# Mutating an antibody Fv against a bacterial toxin

The target is the toxin component of an Actinomycetes toxin-antitoxin system, or possibly one domain of it: MWHNNRVEVFESALKHGIDPEDSLYVVQHSLRSFLMREDPRKVLYLGFSSSGQALEVVTAETELFGEALIHSMPMRKRYQKLMEGGRNE

The starting Fv, numbered sequentially along each chain: VH: QVQLVQSGAEVKKPGASVKVSCKASGYNFRFALINWVRQAPGQGLEWMGWIYPNDGSTNYAQKVQGRVTMTADTSTSTAYMDLRSLRSDDTAVYYCARGDLQYDEDSPVFMDVWGQGTTVTVSS VL: DIVMTQTPLSLSVTPGQPASISCKSSQSLLNDEGNNDLYWYLQKPGQPPQLLIYEGSNRFSGVPDRFSGSGSGTDFTLKISRVEAEDVGIYYCMQDHQSPYTFGQGTKVEIK

In silico complex, binder last:
């Protein structure tokens, strides 16, 4: 869970039909996360929703709303490969 | 221009180890897989595994699991494949190949750019 | 492991004539996005493999249009409409549907 701040959901995070609750679940319980860039800070989260759907979810730090969901979609094959790999357990 | 340049040929005895390097340029090394593929003399291609340089995660082919370690140094954009307990049937040309591209690439393709190959000869 | 079986293993072609190579996988390569996880590579003598076809039928950048891929699921074909001298080498199909990623045995194409 990112800290106690409410996460704002931008329209761009809705365009692939992913329920915002599922997107937020992945942010909170991701299997992997990657800092994509600074300024603005963007983070990619990879994981499964509570119903087991594999998702890729992007957040960005915004001036007005703090962290916001800006993208969410079914996890693409390129990232499914990363889920097959192992880190040092 | 995307390029993978590998270290030079190696001659080893059974039981030794070899470490092959693969230096990347022309793209964001951190966010694409590096695969390792080998080819024994007169034989086909055998995938050994990949490393994701961004977080060091790996996926090894079961046949080499336990003997291989793949690492990456993002400060030098260099991937490494260390193969231990060498046997004569490890004699091969070892290739590195770039895997899928970073986020938002429209046309990610697996193993689209290959290094020139590194010949490893294991003989007693 | 997914077994990739190529036929023929060797092919001798008169220049300017067509060539056809079959690749069969032991499991379907159709992924959740509706694409086939099937690639074709050419390894020319003394060179690393180079990508020709991805997703079963898409030509990689710079690949001549005399190369075409077709098929779906478990049965795939690479066709060369008119074989040229520069097409000589060993052709491999490969799958990245599941680990370990595997290649066919290779098909050697020669000019007779």
């Amino acid at each position: 869970m990112w800290h106690n701040n409410r996460v704002e959901v931008f329209e761009s995070a809705l365009k692939h039909g992913i329920d915002p609750e599922d997107s937020l679940y992945v942010v909170q319980h991701s299997l992997r996360s990657f800092l994509m860039r600074e300024d603005p800070r963007k983070v990619l989260y990879l994981g499964f929703s509570s119903s087991g759907q594999a998702l890729e979810v992007v957040t960005a730090e915004t001036e007005l709303f703090g962290e916001a969901l800006i993208h969410s979609m079914p996890m693409r094959k390129r990232y499914q490969k990363l889920m097959e790999g192992g880190r040092n357990e | 221009q995307v390029q993978l340049v590998q270290s030079g040929a190696e001659v080893k005895k059974p039981g030794a180890s070899v470490k092959v390097s693969c230096k990347a340029s022309g793209y964001n090394f951190r966010f694409a897989l590096i695969n390792w593929v080998r080819q024994a003399p007169g034989q086909g291609l055998e995938w050994m595994g990949w490393i994701y340089p961004n977080d060091g995660s790996t996926n090894y082919a079961q046949k080499v699991q336990g003997r291989v370690t793949m690492t990456a140094d993002t400060s030098t954009s260099t991937a490494y494949m260390d193969l231990r307990s060498l046997r004569s049937d490890d004699t091969a040309v070892y290739y590195c190949a770039r895997g899928d591209l970073q986020y938002d690439e429209d046309s990610p393709v697996f193993m689209d750019v290959w290094g020139q190959g590194t010949t490893v000869t294991v003989s007693s | 492991d997914i077994v990739m079986t190529q036929t023929p293993l060797s092919l001798s072609v008169t220049p300017g004539q067509p060539a056809s190579i079959s690749c069969k996988s032991s499991q379907s390569l159709l992924n959740d996005e509706g694409n086939n996880d099937l690639y074709w590579y050419l390894q020319k003598p003394g060179q690393p493999p180079q990508l020709l076809i991805y997703e079963g039928s898409n030509r990689f950048s710079g690949v001549p249009d005399r190369f075409s891929g077709s098929g779906s699921g478990t049965d795939f074909t690479l066709k060369i409409s008119r074989v040229e001298a520069e097409d000589v080498g060993i052709y491999y199909c490969m799958q990245d549907h599941q680990s370990p990623y595997t290649f066919g045995q290779g098909t050697k194409v020669e000019i007779k």

Every structure and binding outcome here comes from computation, not experiment.

## Candidate 1

How does heavy Y52→F/light D32→S change binding?

Result: It greatly boosts predicted binding. In CDR-H2, phenylalanine lies against target F34 and L82 as tyrosine did, but without a hydroxyl, which may suit these greasy neighbours. Light position 32 has no lasting contact before or after. This comparison cannot divide the credit, and both mutations enter the working design.

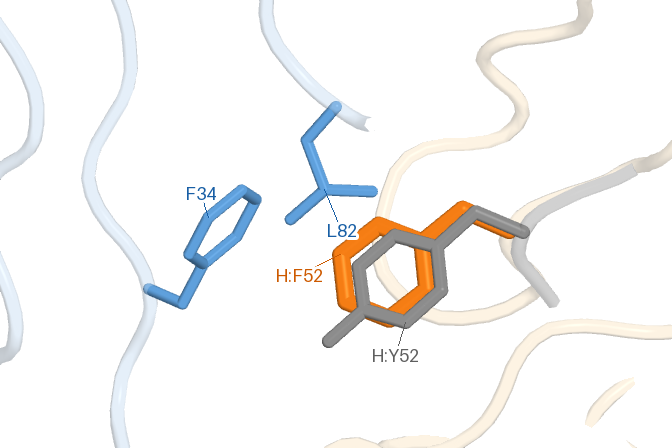
Heavy Y52→F beside target F34 and L82, with the old side chain gray, the new one orange and target residues blue. Throughout, dashed lines are the polar contacts of just the one model drawn; the discussion ignores those that don't recur across predictions.

## Candidate 2

What should we expect from heavy S107→Y?

Result: Binding is likely improved over the working design. Serine and tyrosine both merely graze target R78 from CDR-H3, so the contacts do not explain the gain. Heavy Y107 is carried forward.

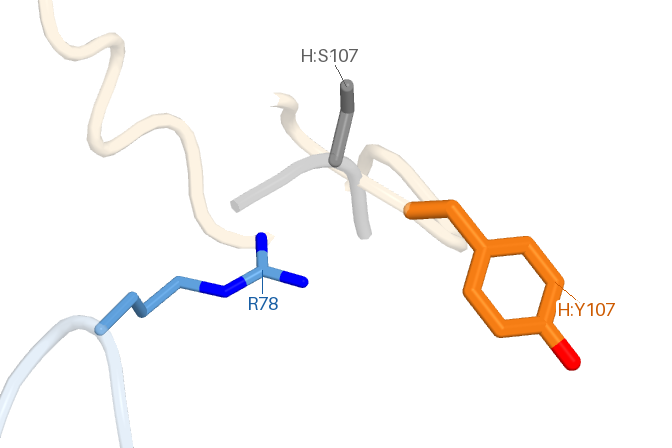
Heavy S107→Y near target R78.

## Candidate 3

Is heavy P108→I/light Y39→D harmful or helpful?

Result: Very harmful, the prediction says. Isoleucine presses more closely on target R78 than proline did, while aspartate loses the tyrosine's faint contact with target K77. Removing proline may loosen CDR-H3, or the light chain may miss its ring. Neither mutation is kept.

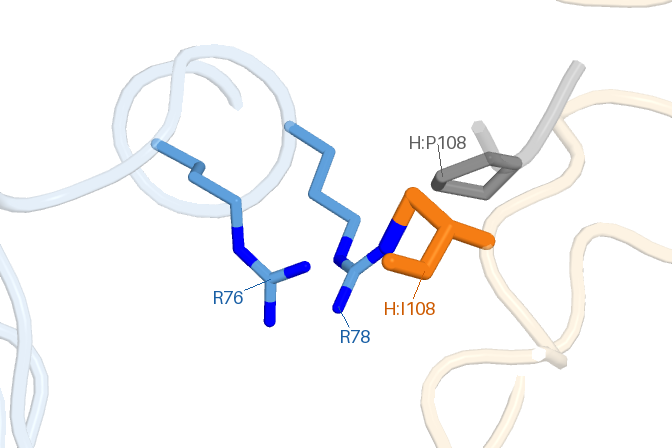
Heavy P108→I with target R76 and R78.

## Candidate 4

What does heavy S57→D/light Y101→I do to binding?

Result: It severely erodes modelled binding. Heavy S57 brushed target G86 and R87, and light Y101 rested against target K81. Neither replacement holds a contact. The pose shifts, and heavy L101 and Y103 lose their backbone hydrogen bonds to target Y79. The working design stands.

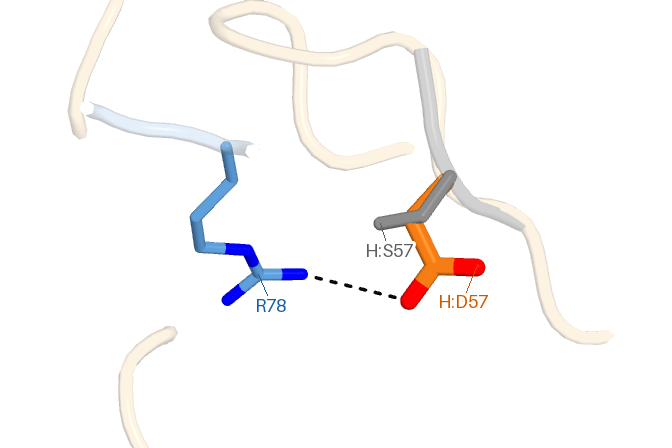
Heavy S57→D with target R78, the old binder laid onto the new pose.

## Candidate 5

How does heavy F110→W/light Y39→R compare with the working design?

Result: Binding is likely much impaired. Heavy F110 lay against target K81, whereas the bulkier tryptophan only skims target R78. The light-chain arginine puts a positive charge near K81, where repulsion is plausible. Either could be responsible, and both are dropped.

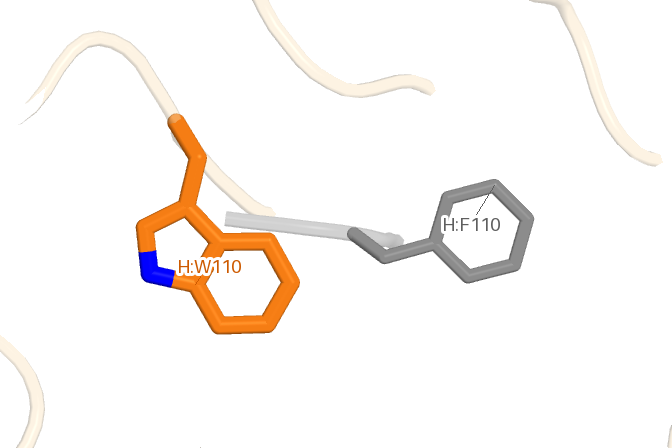
Heavy F110→W, the old binder laid onto the new pose, with no target residue close enough to draw.

## Candidate 6

Does light N31→S help or hurt?

Result: Neither, according to the model. This CDR-L1 asparagine only grazed target K77, so losing that touch probably costs little. Light D96 and Y101 also ease away from target K81 without evident penalty. The working design keeps N31.

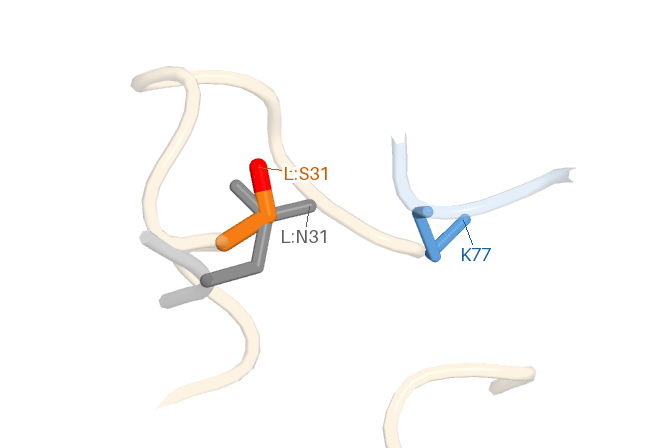
Light N31→S near target K77.

## Candidate 7

How does light Y101→N change binding?

Result: It sharply erodes predicted binding. Asparagine loses the CDR-L3 ring's contact with target K81, as isoleucine did, and heavy-chain contacts rearrange. Candidate 6 tolerated losing that contact, so the ring may matter more for supporting the surrounding loops. Tyrosine stays.

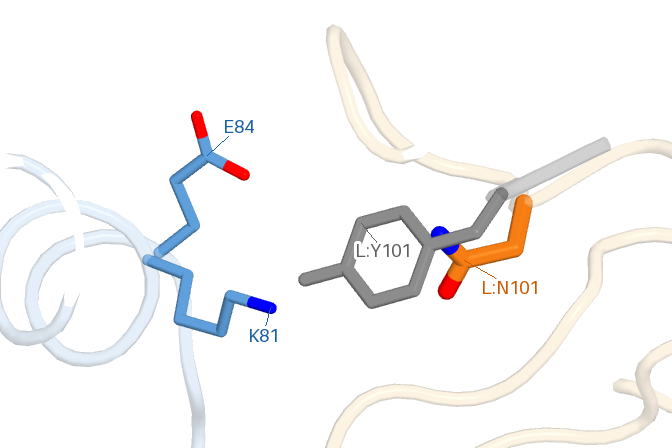
Light Y101→N with target K81 and E84.

## Candidate 8

What should we expect from heavy W50→Y/light S32→N?

Result: Binding is likely far weaker than the working design's. The CDR-H2 tryptophan covered target K81 and G85, while tyrosine offers a hydrogen bond to the K81 backbone. Light N32 newly brushes target Q80. The broad ring may be worth more than that bond, though the effects are not separated. Neither mutation is kept.

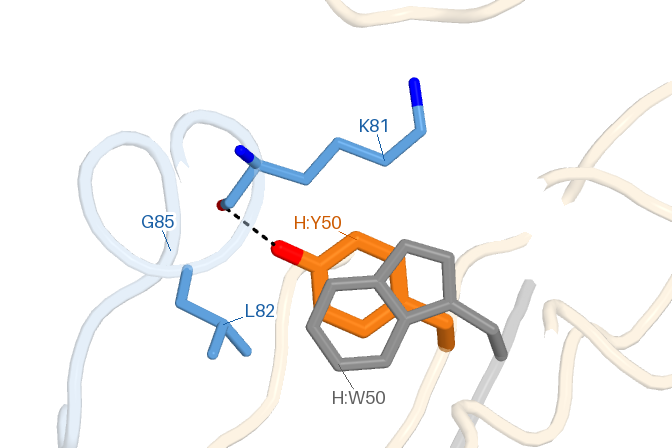
Heavy W50→Y with target K81, L82 and G85.

## Candidate 9

Is heavy S57→A/heavy L101→S harmful or helpful?

Result: Very harmful, by prediction. Position 57 stays at the fringe of the site. In CDR-H3, leucine nestled against target R78 and L82 and made a backbone hydrogen bond to target Y79, but serine only skims R78 and Y79. Lost hydrophobic bulk is a plausible cause, though alanine may contribute. Both are discarded.

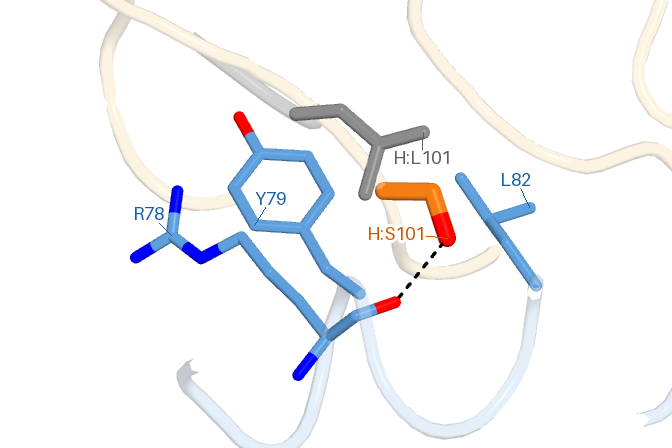
Heavy L101→S with target R78, Y79 and L82.

## Candidate 10

What does light D96→N do to binding?

Result: It greatly erodes computed binding. This CDR-L3 aspartate formed salt bridges with target K77 and K81. Asparagine is similar in size but neutral, and makes only a backbone hydrogen bond to K77. Heavy D100 now pairs with K81, without rescuing the design. The charge at light 96 appears essential, and it stays.

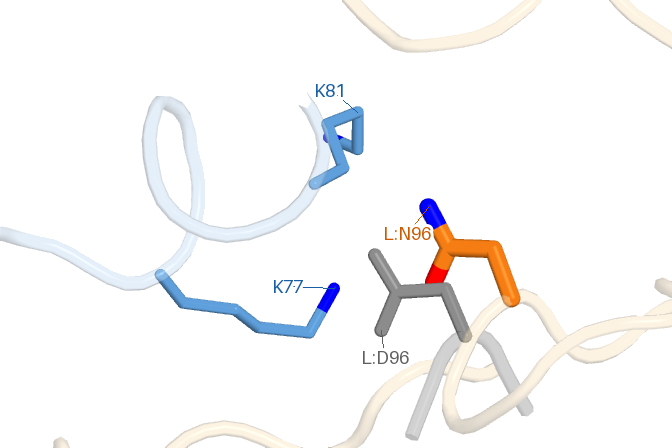
Light D96→N with target K77 and K81.

## Candidate 11

How does heavy F52→Y compare with the working design?

Result: Binding is likely much impaired. Either ring meets target F34 and L82, but with the hydroxyl restored, heavy N28 loses its bond to the target M36 backbone and heavy F31 leaves target L44 and Y79. This isolated reversal suggests that phenylalanine mattered in candidate 1, perhaps because a hydroxyl is costly to bury here. F52 stays.

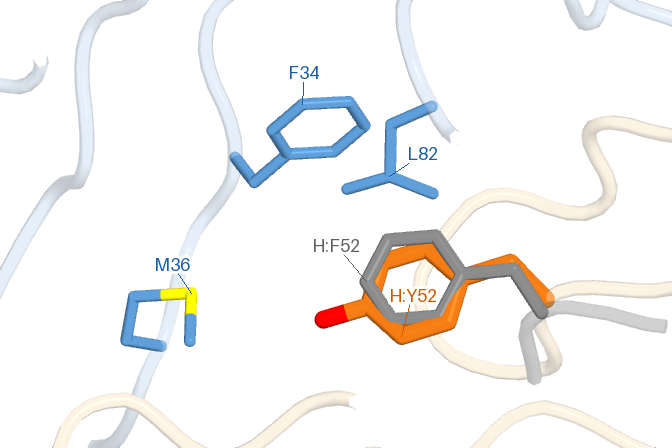
Heavy F52→Y with target F34, M36 and L82.

## Candidate 12

Does heavy Y103→H help or hurt?

Result: Neither, the model suggests. The smaller CDR-H3 ring still meets target M36 and H71, but gives up target V58 and the backbone hydrogen bonds to target R76 and Y79. Heavy Y107 gains a backbone bond to target R78, possibly compensating. The working design is unchanged.

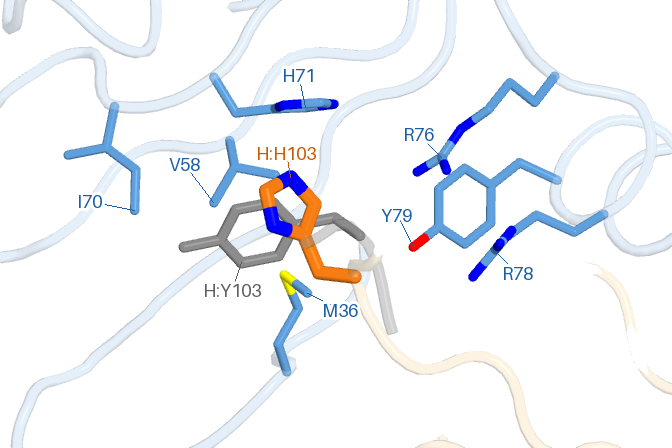
Heavy Y103→H among target M36, V58, I70, H71, R76, R78 and Y79.

## Candidate 13

How does heavy F31→I/light D37→G change binding?

Result: It erodes predicted binding. The CDR-H1 phenylalanine spanned target M36, L44 and Y79, while isoleucine reaches only M36. In CDR-L1, glycine gives up the aspartate's salt bridge with target K77. Either loss could account for the decline, and neither mutation is kept.

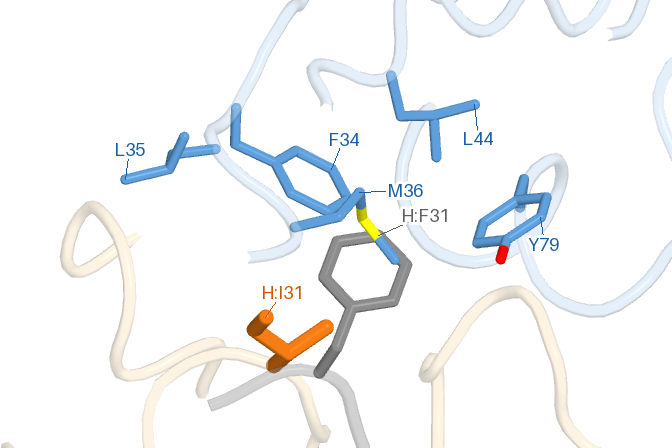
Heavy F31→I with target F34, L35, M36, L44 and Y79.

## Candidate 14

What should we expect from heavy Y103→K?

Result: Binding is likely comparable to the working design's. Lysine abandons the ring's contacts with target M36, V58 and H71 and only grazes target R76, R78 and Y79. The contacts do not explain this tolerance, but histidine and lysine together suggest that a well-connected residue can still be replaceable. Y103 remains.

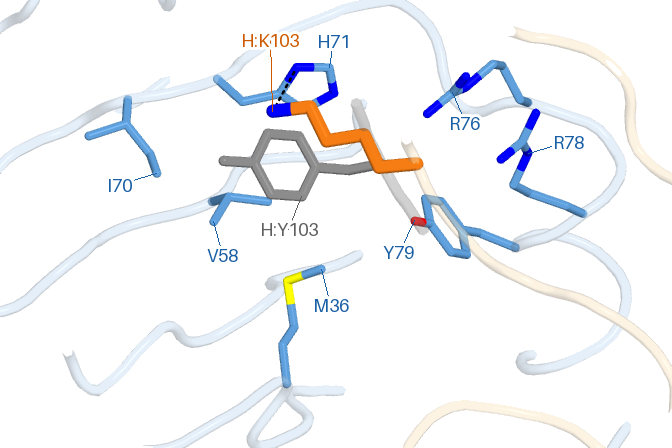
Heavy Y103→K among target M36, V58, I70, H71, R76, R78 and Y79.

## Candidate 15

Is heavy L101→R harmful or helpful?

Result: Very harmful, as modelled. Arginine loses the contact with target L82 and the backbone bond to target Y79, and scarcely reaches target R78. Serine lost the same hold in candidate 9, which suggests this spot needs a hydrophobic side chain that neither polar residue supplies. Leucine stays.

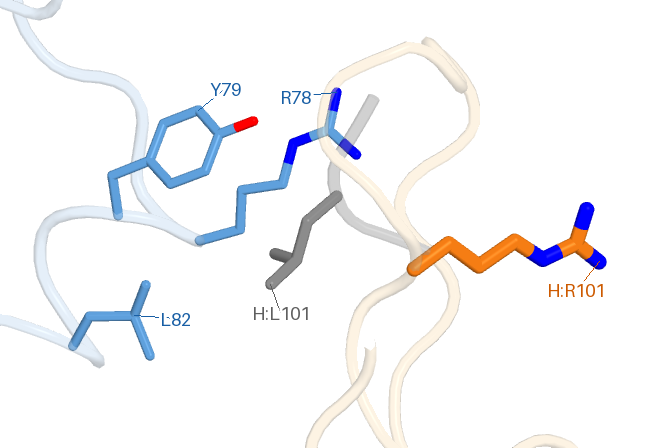
Heavy L101→R with target R78, Y79 and L82.

## Candidate 16

What does heavy Y107→V do to binding?

Result: It erodes predicted binding. Valine loses even the faint touch on target R78. Tyrosine outperforms both serine and valine, so a large ring may help shape CDR-H3, though the contacts cannot establish that. Y107 stays.

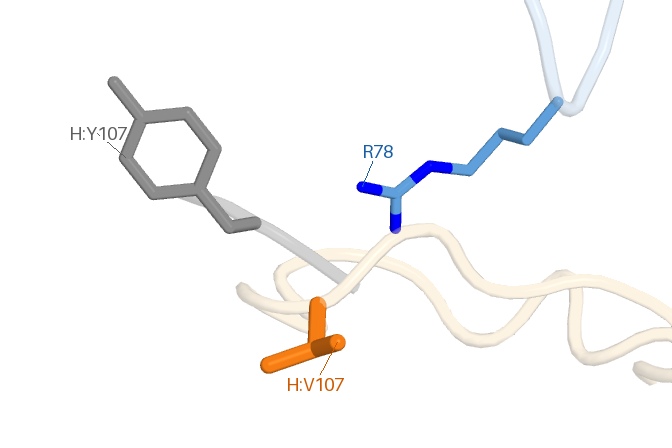
Heavy Y107→V near target R78.

## Candidate 17

How does heavy G99→E compare with the working design?

Result: Binding is likely improved. Glycine made no lasting contact, whereas glutamate reaches from the base of CDR-H3 to form a salt bridge with target K81. Heavy E105 also gains a salt bridge with target K15, while heavy F110 leaves K81 and heavy L101 leaves target R78. The added charge pairing plausibly outweighs the lost packing, and E99 is kept.

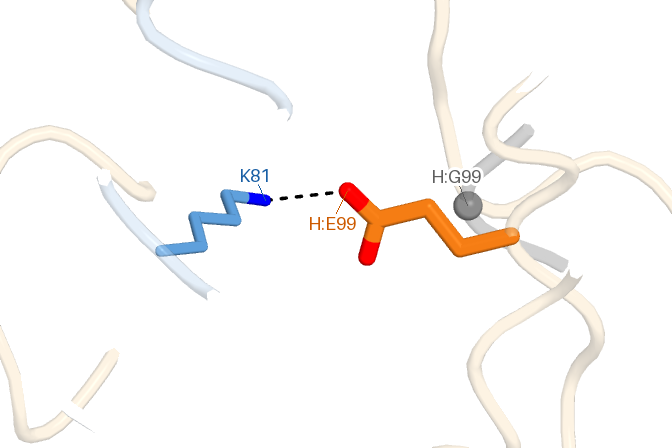
Heavy G99→E with target K81.

## What this target wants from a binder

Candidate 17 is the best design overall, with predicted binding far better than the start's. It carries heavy Y52→F/heavy G99→E/heavy S107→Y/light D32→S: VH: QVQLVQSGAEVKKPGASVKVSCKASGYNFRFALINWVRQAPGQGLEWMGWIFPNDGSTNYAQKVQGRVTMTADTSTSTAYMDLRSLRSDDTAVYYCAREDLQYDEDYPVFMDVWGQGTTVTVSS VL: DIVMTQTPLSLSVTPGQPASISCKSSQSLLNSEGNNDLYWYLQKPGQPPQLLIYEGSNRFSGVPDRFSGSGSGTDFTLKISRVEAEDVGIYYCMQDHQSPYTFGQGTKVEIK

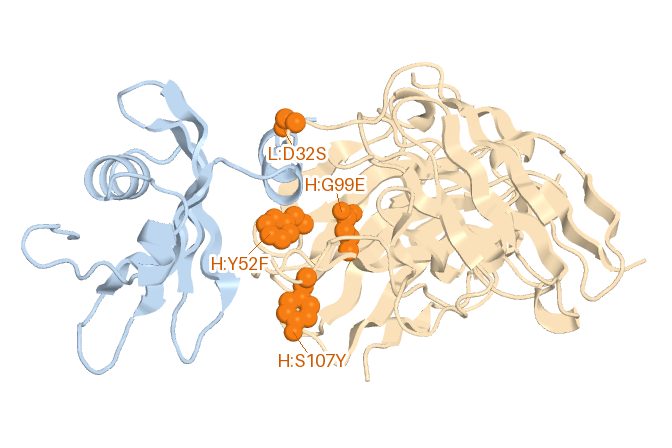
The final complex, target pale blue and binder pale orange, with side chains that differ from the start as orange spheres.

The predictions favor acidic side chains facing the target's helical lysines: light D96 between K77 and K81, and heavy E99 at K81. Light D37 and heavy D55 add salt bridges to target K77 and R32, though neither is tested alone.

They also favor hydrophobic side chains along the neighbouring nonpolar surface: heavy F52 against target F34 and L82, and heavy L101 against L82. Less certainly, they favor heavy F31 across target M36, L44 and Y79, and heavy W50 over target K81 and G85. Tyrosine is preferred at heavy 107 and light 101, for reasons the contacts leave unclear, while heavy 103 and light 31 tolerate the substitutions tried.

The changes to avoid, by these predictions, are neutralizing light D96, adding a hydroxyl to heavy F52, making heavy L101 polar and removing the ring from heavy 107 or light 101. A positive charge near target K81 is also suspect.